The target was a phosphatidylethanolamine-binding protein from Eubacteriales. Its binding site was built mostly from loops, with exposed hydrophobic side chains bordered by lysines and arginines. The binder was a three-helix miniprotein of 84 residues.

Target sequence: MTIKENTLEITSKSFDNNSFIPKRHTGFGEDISPPFTISGLSKNAASIAIVMDDLDIPFIKAFNHWIIWNIPAVNEIPENIPHGKLVTALGNAKQGIGYGRNQYKGPKQPFFIRNCHRYIFHIYALDCFLNLSPDSKKKDFLTAANGHIIQYGHITGIYKRGN

Starting binder sequence: DPNMTPRERAEFEQRQIELQVLNTELFELARKLERREDVPRTVEQMLAVAQRIVEASKGVISERPRRRLTRMAEDGHERELAKN

Predicted starting complex, target first:
Amino acid sequence: MTIKENTLEITSKSFDNNSFIPKRHTGFGEDISPPFTISGLSKNAASIAIVMDDLDIPFIKAFNHWIIWNIPAVNEIPENIPHGKLVTALGNAKQGIGYGRNQYKGPKQPFFIRNCHRYIFHIYALDCFLNLSPDSKKKDFLTAANGHIIQYGHITGIYKRGN
Amino acid sequence: DPNMTPRERAEFEQRQIELQVLNTELFELARKLERREDVPRTVEQMLAVAQRIVEASKGVISERPRRRLTRMAEDGHERELAKN
Repeated sequence: MTIKENTLEITSKSFDNNSFIPKRHTGFGEDISPPFTISGLSKNAASIAIVMDDLDIPFIKAFNHWIIWNIPAVNEIPENIPHGKLVTALGNAKQGIGYGRNQYKGPKQPFFIRNCHRYIFHIYALDCFLNLSPDSKKKDFLTAANGHIIQYGHITGIYKRGN
Repeated sequence: DPNMTPRERAEFEQRQIELQVLNTELFELARKLERREDVPRTVEQMLAVAQRIVEASKGVISERPRRRLTRMAEDGHERELAKN
């Protein structure tokens, strides 16, 4: 994988990379998914997948919050992706099982864990659509996507639990 | 870890799956506690889940963070009992 040809540039209209995620995208607010803009998407990309992980939970390398796949390849991912196993408004994309069950679940770290957590949104461009049940978890997605991921990018947001 | 054998990598991945489930349970219990739903039972369940997290973490983290979580679980139980 060459760096330039395989790299997506990811931005969000809601927050800058390594900056605070607005409360509306967290479990302390409206808990709606953030929007994303994808630059550098290949003509060979058929679908987009997103994996959102909390990087700052003790004892686990990455705590998965959200996973969605089979979004038809587009440059703009809207905010507030509807809940459910099948997202008809987004070209029949499927949402799997993380902390959010078939839905986005934003930052909501418990009061007895660190107040400031990093949330990474991994965005993958795939050369196909996956035949993968929405009962699937992050590991199942990565296994099914293996050999089909042609581009990757990410954006990281931070949430500090205020009160 | 690039130095893992295939068996060690499979064990690491299995523990990561287990930790994902346990942290999901802990988050749900924390929400119940914040809503003050059945506080004595919820606290008891949170401490049991926290102890399971400590046990499951043996192959995936260093001793220092694991020992810290154990202390937090023990201290949290004592504080919740003292509140009532």

At the start, binder helix 1 ran across the target's Ile60, Phe63 and Tyr99 toward Phe111 and Phe112, while helices 2 and 3 added contacts to the target's Phe59 and Phe112. All structures and outcomes here were computed predictions, not laboratory measurements. Each variant was made from the running best, initially the starting binder, and compared with it.

## Variant 1: positions 24, 57 and 66

Changing Thr24 to Ile, Ser57 to Ala and Arg66 to Leu had a negative predicted effect. Thr24 on helix 1 had only grazed the target's Phe63 and Tyr99, while Ser57 on helix 2 and Arg66 on helix 3 had rested against its Phe59. The variant could not be placed reliably, so its contacts offered no explanation.

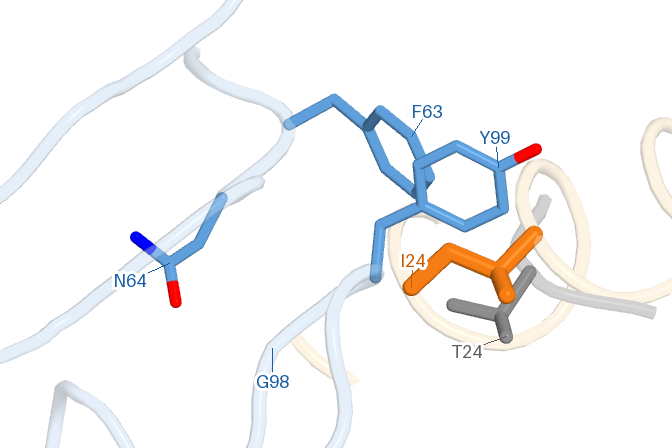
Binder Thr24 (gray) to Ile (orange), overlaid on the starting pose, with target Phe63, Asn64, Gly98 and Tyr99 in blue. Only one of the repeated predictions is pictured each time, with dashes for its possible hydrogen bonds; only those that persist from model to model count as bonds in the text.

## Variant 2: positions 34, 53 and 72

For Glu34 to Leu, Ile53 to Met and Met72 to Ala, one on each helix, the predicted effect was negative. Glu34 had formed a salt bridge with target Arg161, and Ile53 and Met72 had met target Phe59 and Phe112, respectively. No dependable complex emerged. Losing the charge pair or the long methionine side chain could have contributed.

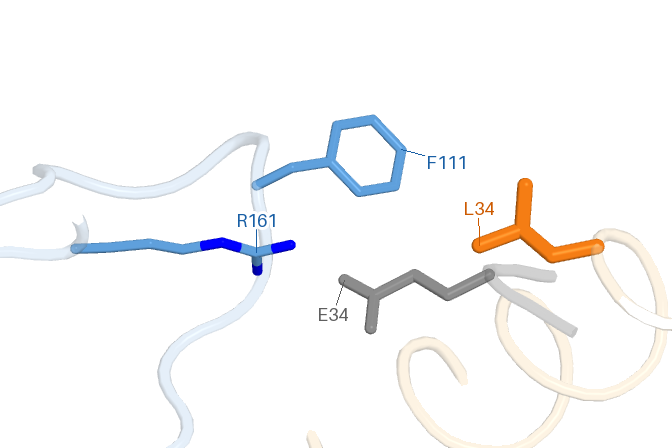
Binder Glu34 to Leu, overlaid on the starting pose, with target Phe111 and Arg161.

## Variant 3: positions 23 and 24

Asn23 to Tyr with Thr24 to Ile gave a negative predicted effect. These helix 1 neighbours had both faced target Phe63, Thr24 only loosely. Both substitutions added hydrophobic bulk, but the binder's placement became uncertain and neither could be blamed individually.

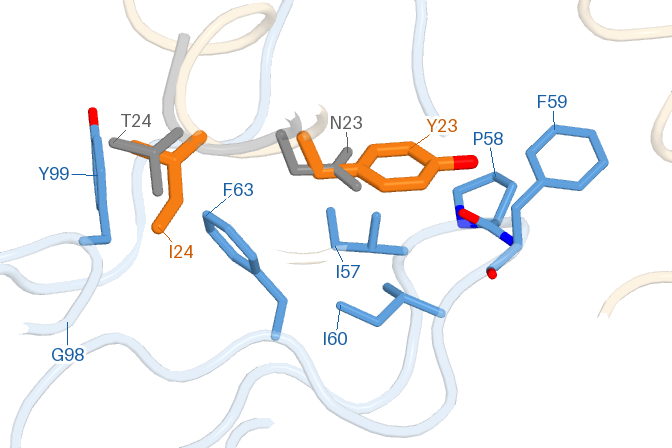
Binder Asn23 to Tyr and Thr24 to Ile, overlaid on the starting pose, with target Ile57, Pro58, Phe63 and Tyr99.

## Variant 4: positions 20 and 69

Gln20 to Met was paired with Leu69 to Lys, and the predicted effect was negative. Gln20 on helix 1 had lain against target Phe63 and Asn64 and hydrogen-bonded to the latter's backbone, while Leu69 on helix 3 had touched target Phe59. The new geometry was unresolved, but methionine lacks the amide for that bond, and lysine would bring charge into a hydrophobic contact.

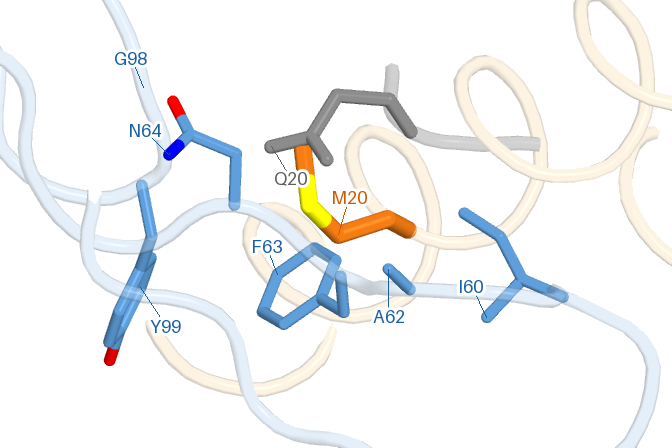
Binder Gln20 to Met, overlaid on the starting pose, with target Ile60, Phe63 and Asn64.

## Variant 5: positions 26, 34 and 69

Together, Leu26 to Phe, Glu34 to Arg and Leu69 to Ile had a negative predicted effect. The leucines had contacted target Phe112 and Phe59, respectively, and Glu34 had paired with target Arg161. Repulsion between two arginines was a plausible cost, though there was no trustworthy pose to check it against.

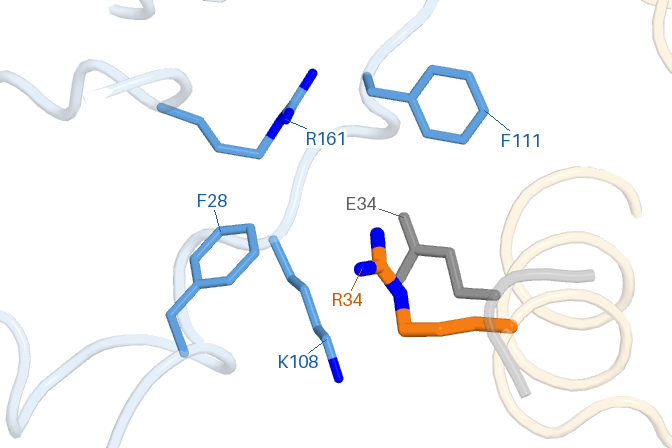
Binder Glu34 to Arg, with target Lys108, Phe111 and Arg161.

## Variant 6: positions 61 and 66

The predicted effect of Ile61 to Leu and Arg66 to Gly was negative. Ile61, in the loop before helix 3, and Arg66 had both bordered target Phe59, and the variant found no convincing position on the target. Glycine removes a side chain and tends to loosen helices, which may have disturbed this corner of the binder.

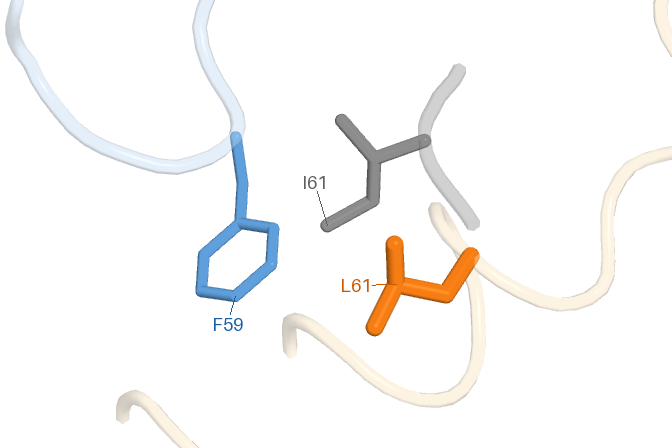
Binder Ile61 to Leu, with target Phe59.

## Variant 7: positions 20, 26 and 69

Gln20 to Phe, Leu26 to Ala and Leu69 to Arg produced a negative predicted effect. The resulting arrangement was too uncertain to read, but each substitution carried a possible cost. Phenylalanine could not keep the hydrogen bond to target Asn64, alanine offered less surface to target Phe112, and arginine put a charge where leucine had met target Phe59.

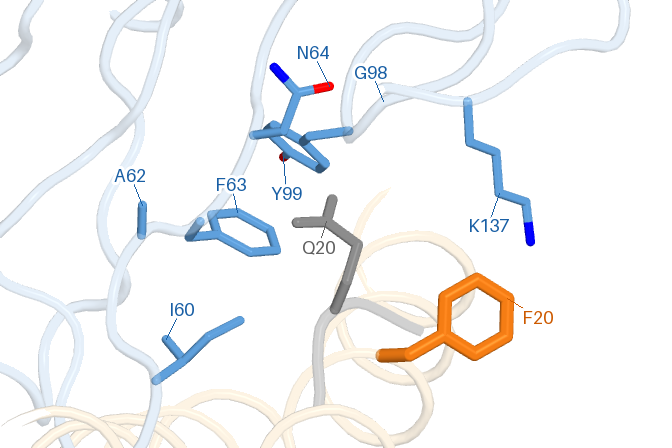
Binder Gln20 to Phe, overlaid on the starting pose, with target Phe63, Asn64 and Tyr99.

## Variant 8: positions 19, 24 and 26

With Leu19 to Asn, Thr24 to Lys and Leu26 to Tyr, all on helix 1, the predicted effect was negative. The leucines had covered target Ile60 and Phe112, and Thr24 had sat near target Phe63 and Tyr99. More polar side chains may have suited these surfaces poorly, although no new contacts could be assigned with confidence.

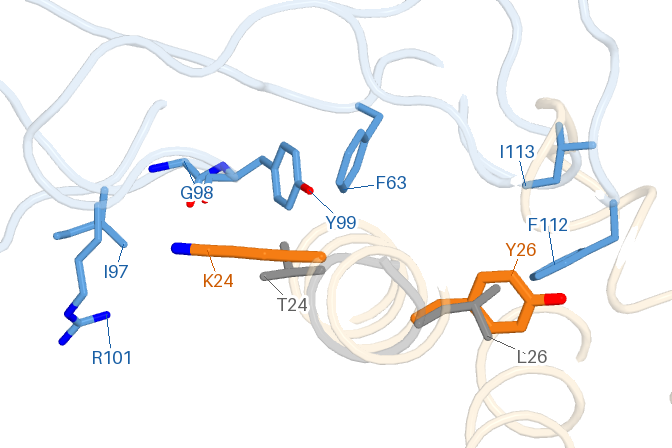
Binder Leu26 to Tyr and Thr24 to Lys, overlaid on the starting pose, with target Phe63, Tyr99 and Phe112.

## Variant 9: positions 16, 20 and 66

Combining Gln16 to Ile, Gln20 to Thr and Arg66 to Gln had a negative predicted effect. The two helix 1 glutamines had hydrogen-bonded to the target backbone at Lys61 and Asn64, and Arg66 had flanked target Phe59. The binding mode was left undefined. Isoleucine cannot make a side-chain hydrogen bond, and threonine may have been too short.

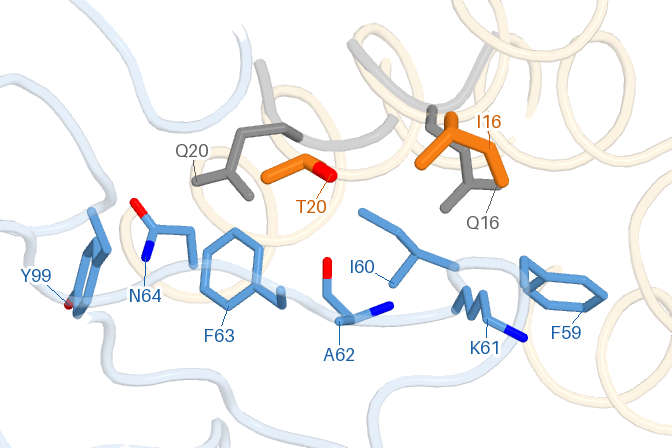
Binder Gln20 to Thr and Gln16 to Ile, overlaid on the starting pose, with target Lys61, Phe63 and Asn64.

## Variant 10: positions 31 and 73

Arg31 to Asp and Ala73 to Val had a strongly positive predicted effect, and both entered the running best. On helix 1, Arg31 had held a positive charge close to target Lys108, whereas aspartate formed a salt bridge with it. On helix 3, Ala73 had made no consistent contact, whereas valine reached target Phe112. Binder Glu80 also picked up target Phe111, and binder Phe27 let go of target Gln109. Turning repulsion into attraction and covering more of an aromatic ring could both have helped, in shares that this variant could not separate.

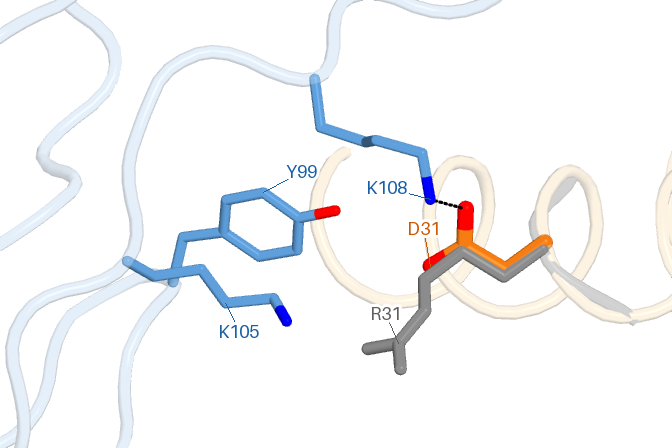
Binder Arg31 to Asp, with target Tyr99, Lys105 and Lys108.

## Variant 11: positions 19 and 23

The predicted effect of Leu19 to Val and Asn23 to Trp was about neutral, and neither was kept. Valine preserved the contact with target Ile60. Where Asn23 had met only target Phe63, tryptophan also reached target Ile57, Pro58, Phe112 and Ile113 and hydrogen-bonded to the Pro58 backbone. The contacts did not explain why this broader footprint brought no gain.

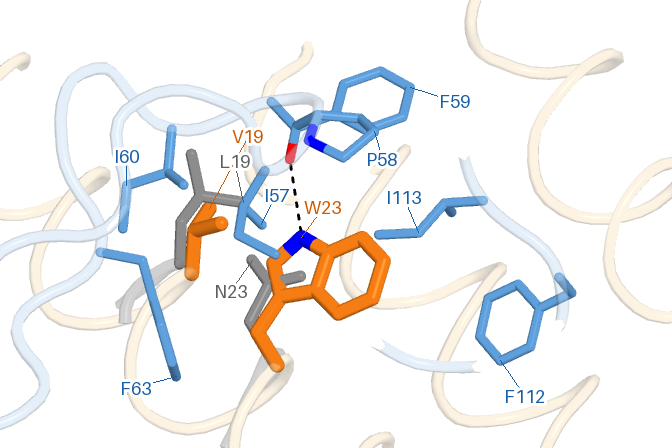
Binder Asn23 to Trp and Leu19 to Val, with target Pro58, Ile60, Phe63 and Phe112.

## Variant 12: positions 20 and 24

For Gln20 to Ser and Thr24 to Trp, the predicted effect was strongly negative. In the running best, Gln20 bonded to the backbone of target Asn64, and Thr24 now sat against target Phe63 and Tyr99. The variant had no reliable docking position. Serine may have fallen short of the backbone, or tryptophan may have crowded the aromatic pair.

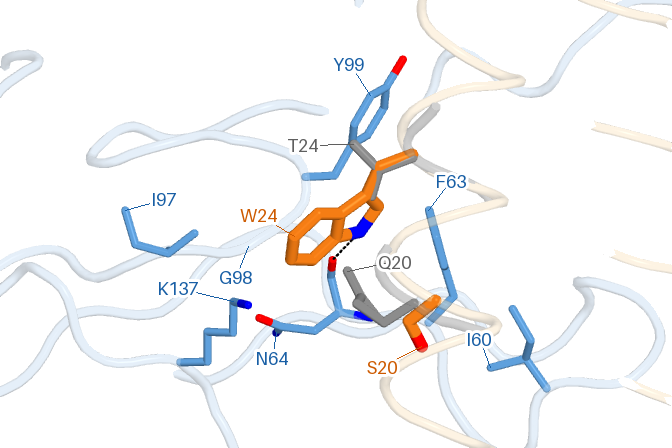
Binder Thr24 to Trp and Gln20 to Ser, with target Phe63, Asn64 and Tyr99.

## Variant 13: positions 69 and 77

Leu69 to Tyr and His77 to Ile, both on helix 3, gave a large positive predicted effect and were carried forward. Tyrosine kept the contact with target Phe59 and extended it to Pro58, in keeping with the way aromatic rings stack on proline. Isoleucine settled against target Phe111, which histidine had only brushed. On helix 1, binder Phe12, Leu19 and Phe27 gained contacts with target Lys61, Phe59 and Phe112, respectively. The pair probably helped by covering both hydrophobic loops more fully.

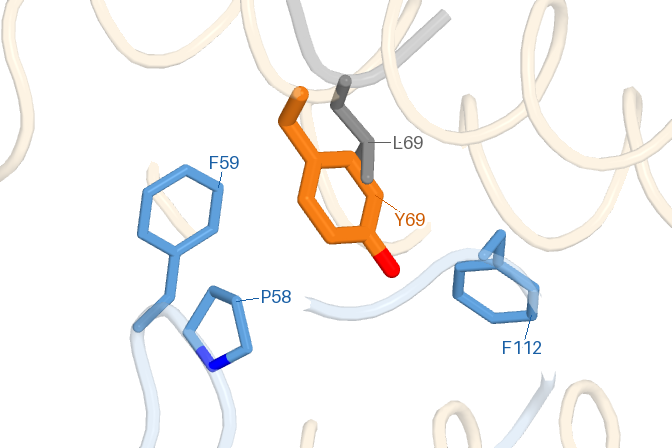
Binder Leu69 to Tyr, with target Pro58, Phe59 and Phe112.

## Variant 14: positions 16 and 76

Changing Gln16 to Leu and Gly76 to Met had a strongly negative predicted effect. Leucine lost the backbone hydrogen bond to target Lys61 and scarcely reached target Ile60. Methionine on helix 3 contacted target Phe112, which glycine had only skirted, but binder Met72 lost that same ring, suggesting competition for space. Binder Phe12 and Leu19 also lost their recent gains. Contacts added elsewhere, including a salt bridge from binder Glu34 to target Arg161, evidently did not compensate.

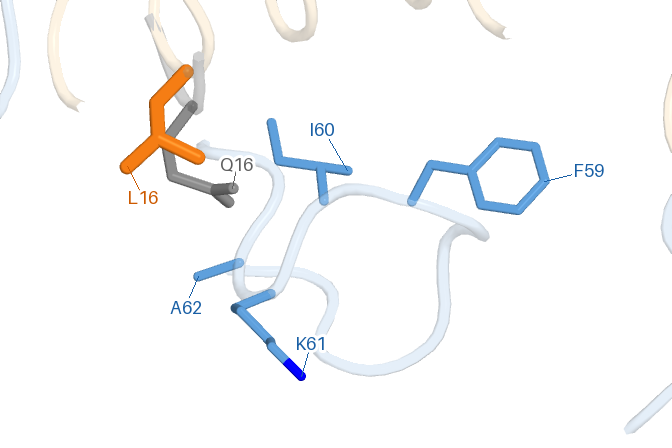
Binder Gln16 to Leu, with target Phe59, Ile60, Lys61 and Ala62.

## Variant 15: positions 16, 27 and 66

The predicted effect of Gln16 to Val, Phe27 to Arg and Arg66 to Val was large and negative. Phe27 on helix 1 had nestled among target Ile57, Phe63, Tyr99, Pro110, Phe112 and Ile113. Arginine made a salt bridge to target Asp54 and a hydrogen bond to the backbone of target Lys108, but gave up Ile57, Phe112 and Ile113, probably a poor trade in so hydrophobic a pocket. Val16 also lacked the bond to target Lys61, while position 66 stayed marginal to target Phe59.

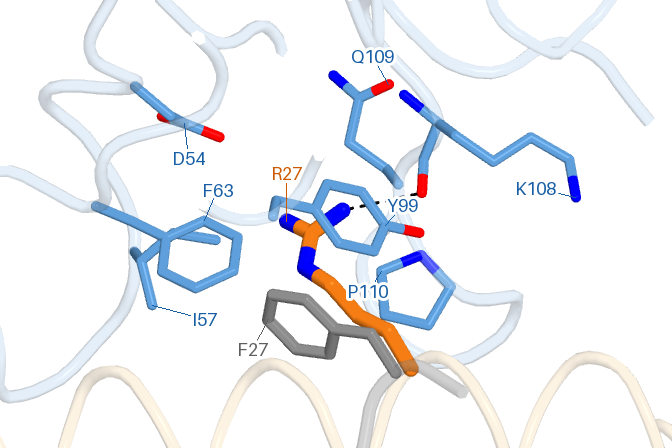
Binder Phe27 to Arg, with target Asp54, Ile57, Phe63, Tyr99 and Lys108.

## Variant 16: positions 20 and 23

Gln20 to Asn came with Asn23 to Tyr, and the predicted effect was negative. Asn20 kept the backbone hydrogen bond to target Asn64, but its packing shifted from target Phe63 and Asn64 to Ile60 and Phe63. Tyr23 retained target Phe63 and added Ile57, Ile60 and a bond to the Pro58 backbone. These contacts gave no clear reason for the decline.

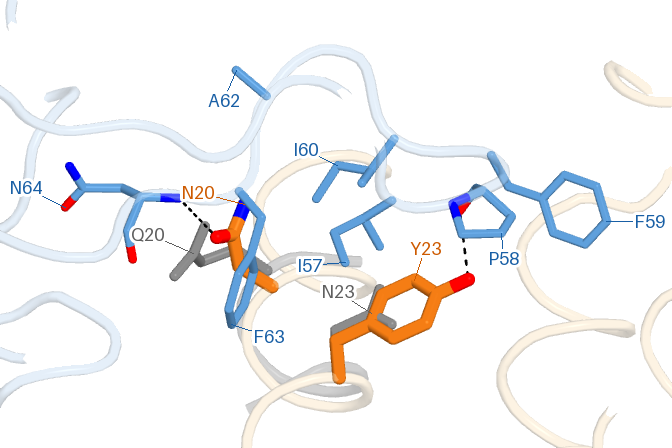
Binder Gln20 to Asn and Asn23 to Tyr, with target Pro58, Ile60, Phe63 and Asn64.

## Variant 17: positions 17, 19 and 33

Ile17 to Trp, Leu19 to Met and Leu33 to Gln had an essentially neutral predicted effect, leaving the running best unchanged. Along helix 1, position 17 traded target Lys139 for Lys137, position 19 kept target Ile60 but lost Phe59, and position 33 stayed on target Phe111. Gains and losses here and elsewhere may have cancelled out.

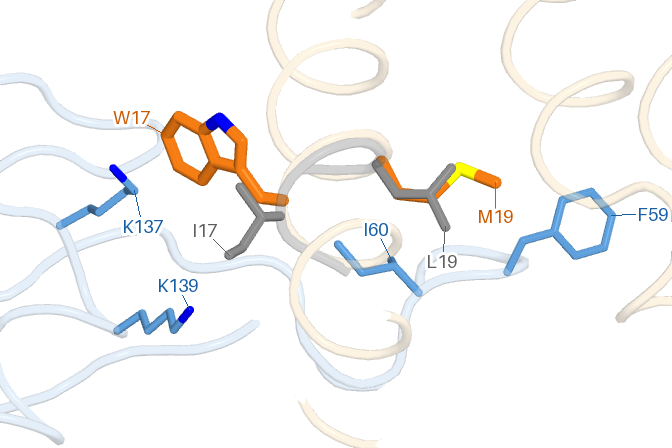
Binder Leu19 to Met and Ile17 to Trp, with target Phe59, Ile60, Lys137 and Lys139.

## Variant 18: positions 23, 65 and 69

With Asn23 to Tyr, Pro65 to Arg and Tyr69 to Phe, the predicted effect was positive, and all three were kept. Tyr23 again added target Ile57, Ile60 and the Pro58 backbone bond to its Phe63 contact. Arg65, early in helix 3, lay against target Phe59, which proline had hardly reached. Phe69 held target Pro58 and Phe59, so those contacts did not need the hydroxyl. Binder Glu34 also paired with target Arg161, and binder Ile53 met target Phe59. Since Tyr23 had appeared in two unfavorable variants, any benefit from it seemed to depend on the accompanying residues.

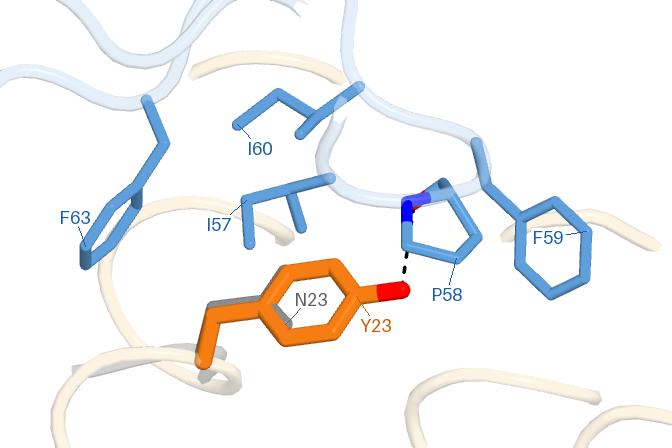
Binder Asn23 to Tyr, with target Ile57, Pro58, Phe59, Ile60 and Phe63.

## What the predictions favored

Variant 18 was the best overall, predicted to be far better than the start. It carried Asn23 to Tyr, Arg31 to Asp, Pro65 to Arg, Leu69 to Phe, Ala73 to Val and His77 to Ile.

Final binder sequence: DPNMTPRERAEFEQRQIELQVLYTELFELADKLERREDVPRTVEQMLAVAQRIVEASKGVISERRRRRFTRMVEDGIERELAKN

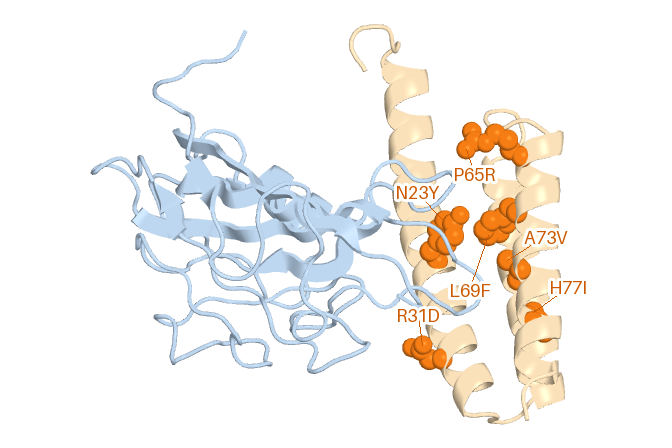
The final complex, with the target pale blue, the binder pale orange and side chains that differ from the start as orange spheres.

The predictions favored a binder that covered both hydrophobic target loops and filled the pocket between them with Phe27. On one side, an aromatic residue at binder position 69 met target Pro58 and Phe59, supported by binder Leu19, Tyr23, Ile53, Ile61 and Arg65. On the other, the binder's nonpolar Leu26, Met46, Met72, Val73 and Ile77 covered target Phe111 and Phe112. Around this core, the favored designs kept glutamines at positions 16 and 20 to reach the target backbone, and acidic residues at 31 and 34 facing target Lys108 and Arg161.

The predictions disfavored variants that replaced either glutamine, enlarged Thr24, or placed positive charge at binder positions 27, 31, 34 or 69. Because substitutions always came in groups, each of these preferences remained an inference, and extra contacts alone did not guarantee a better predicted design.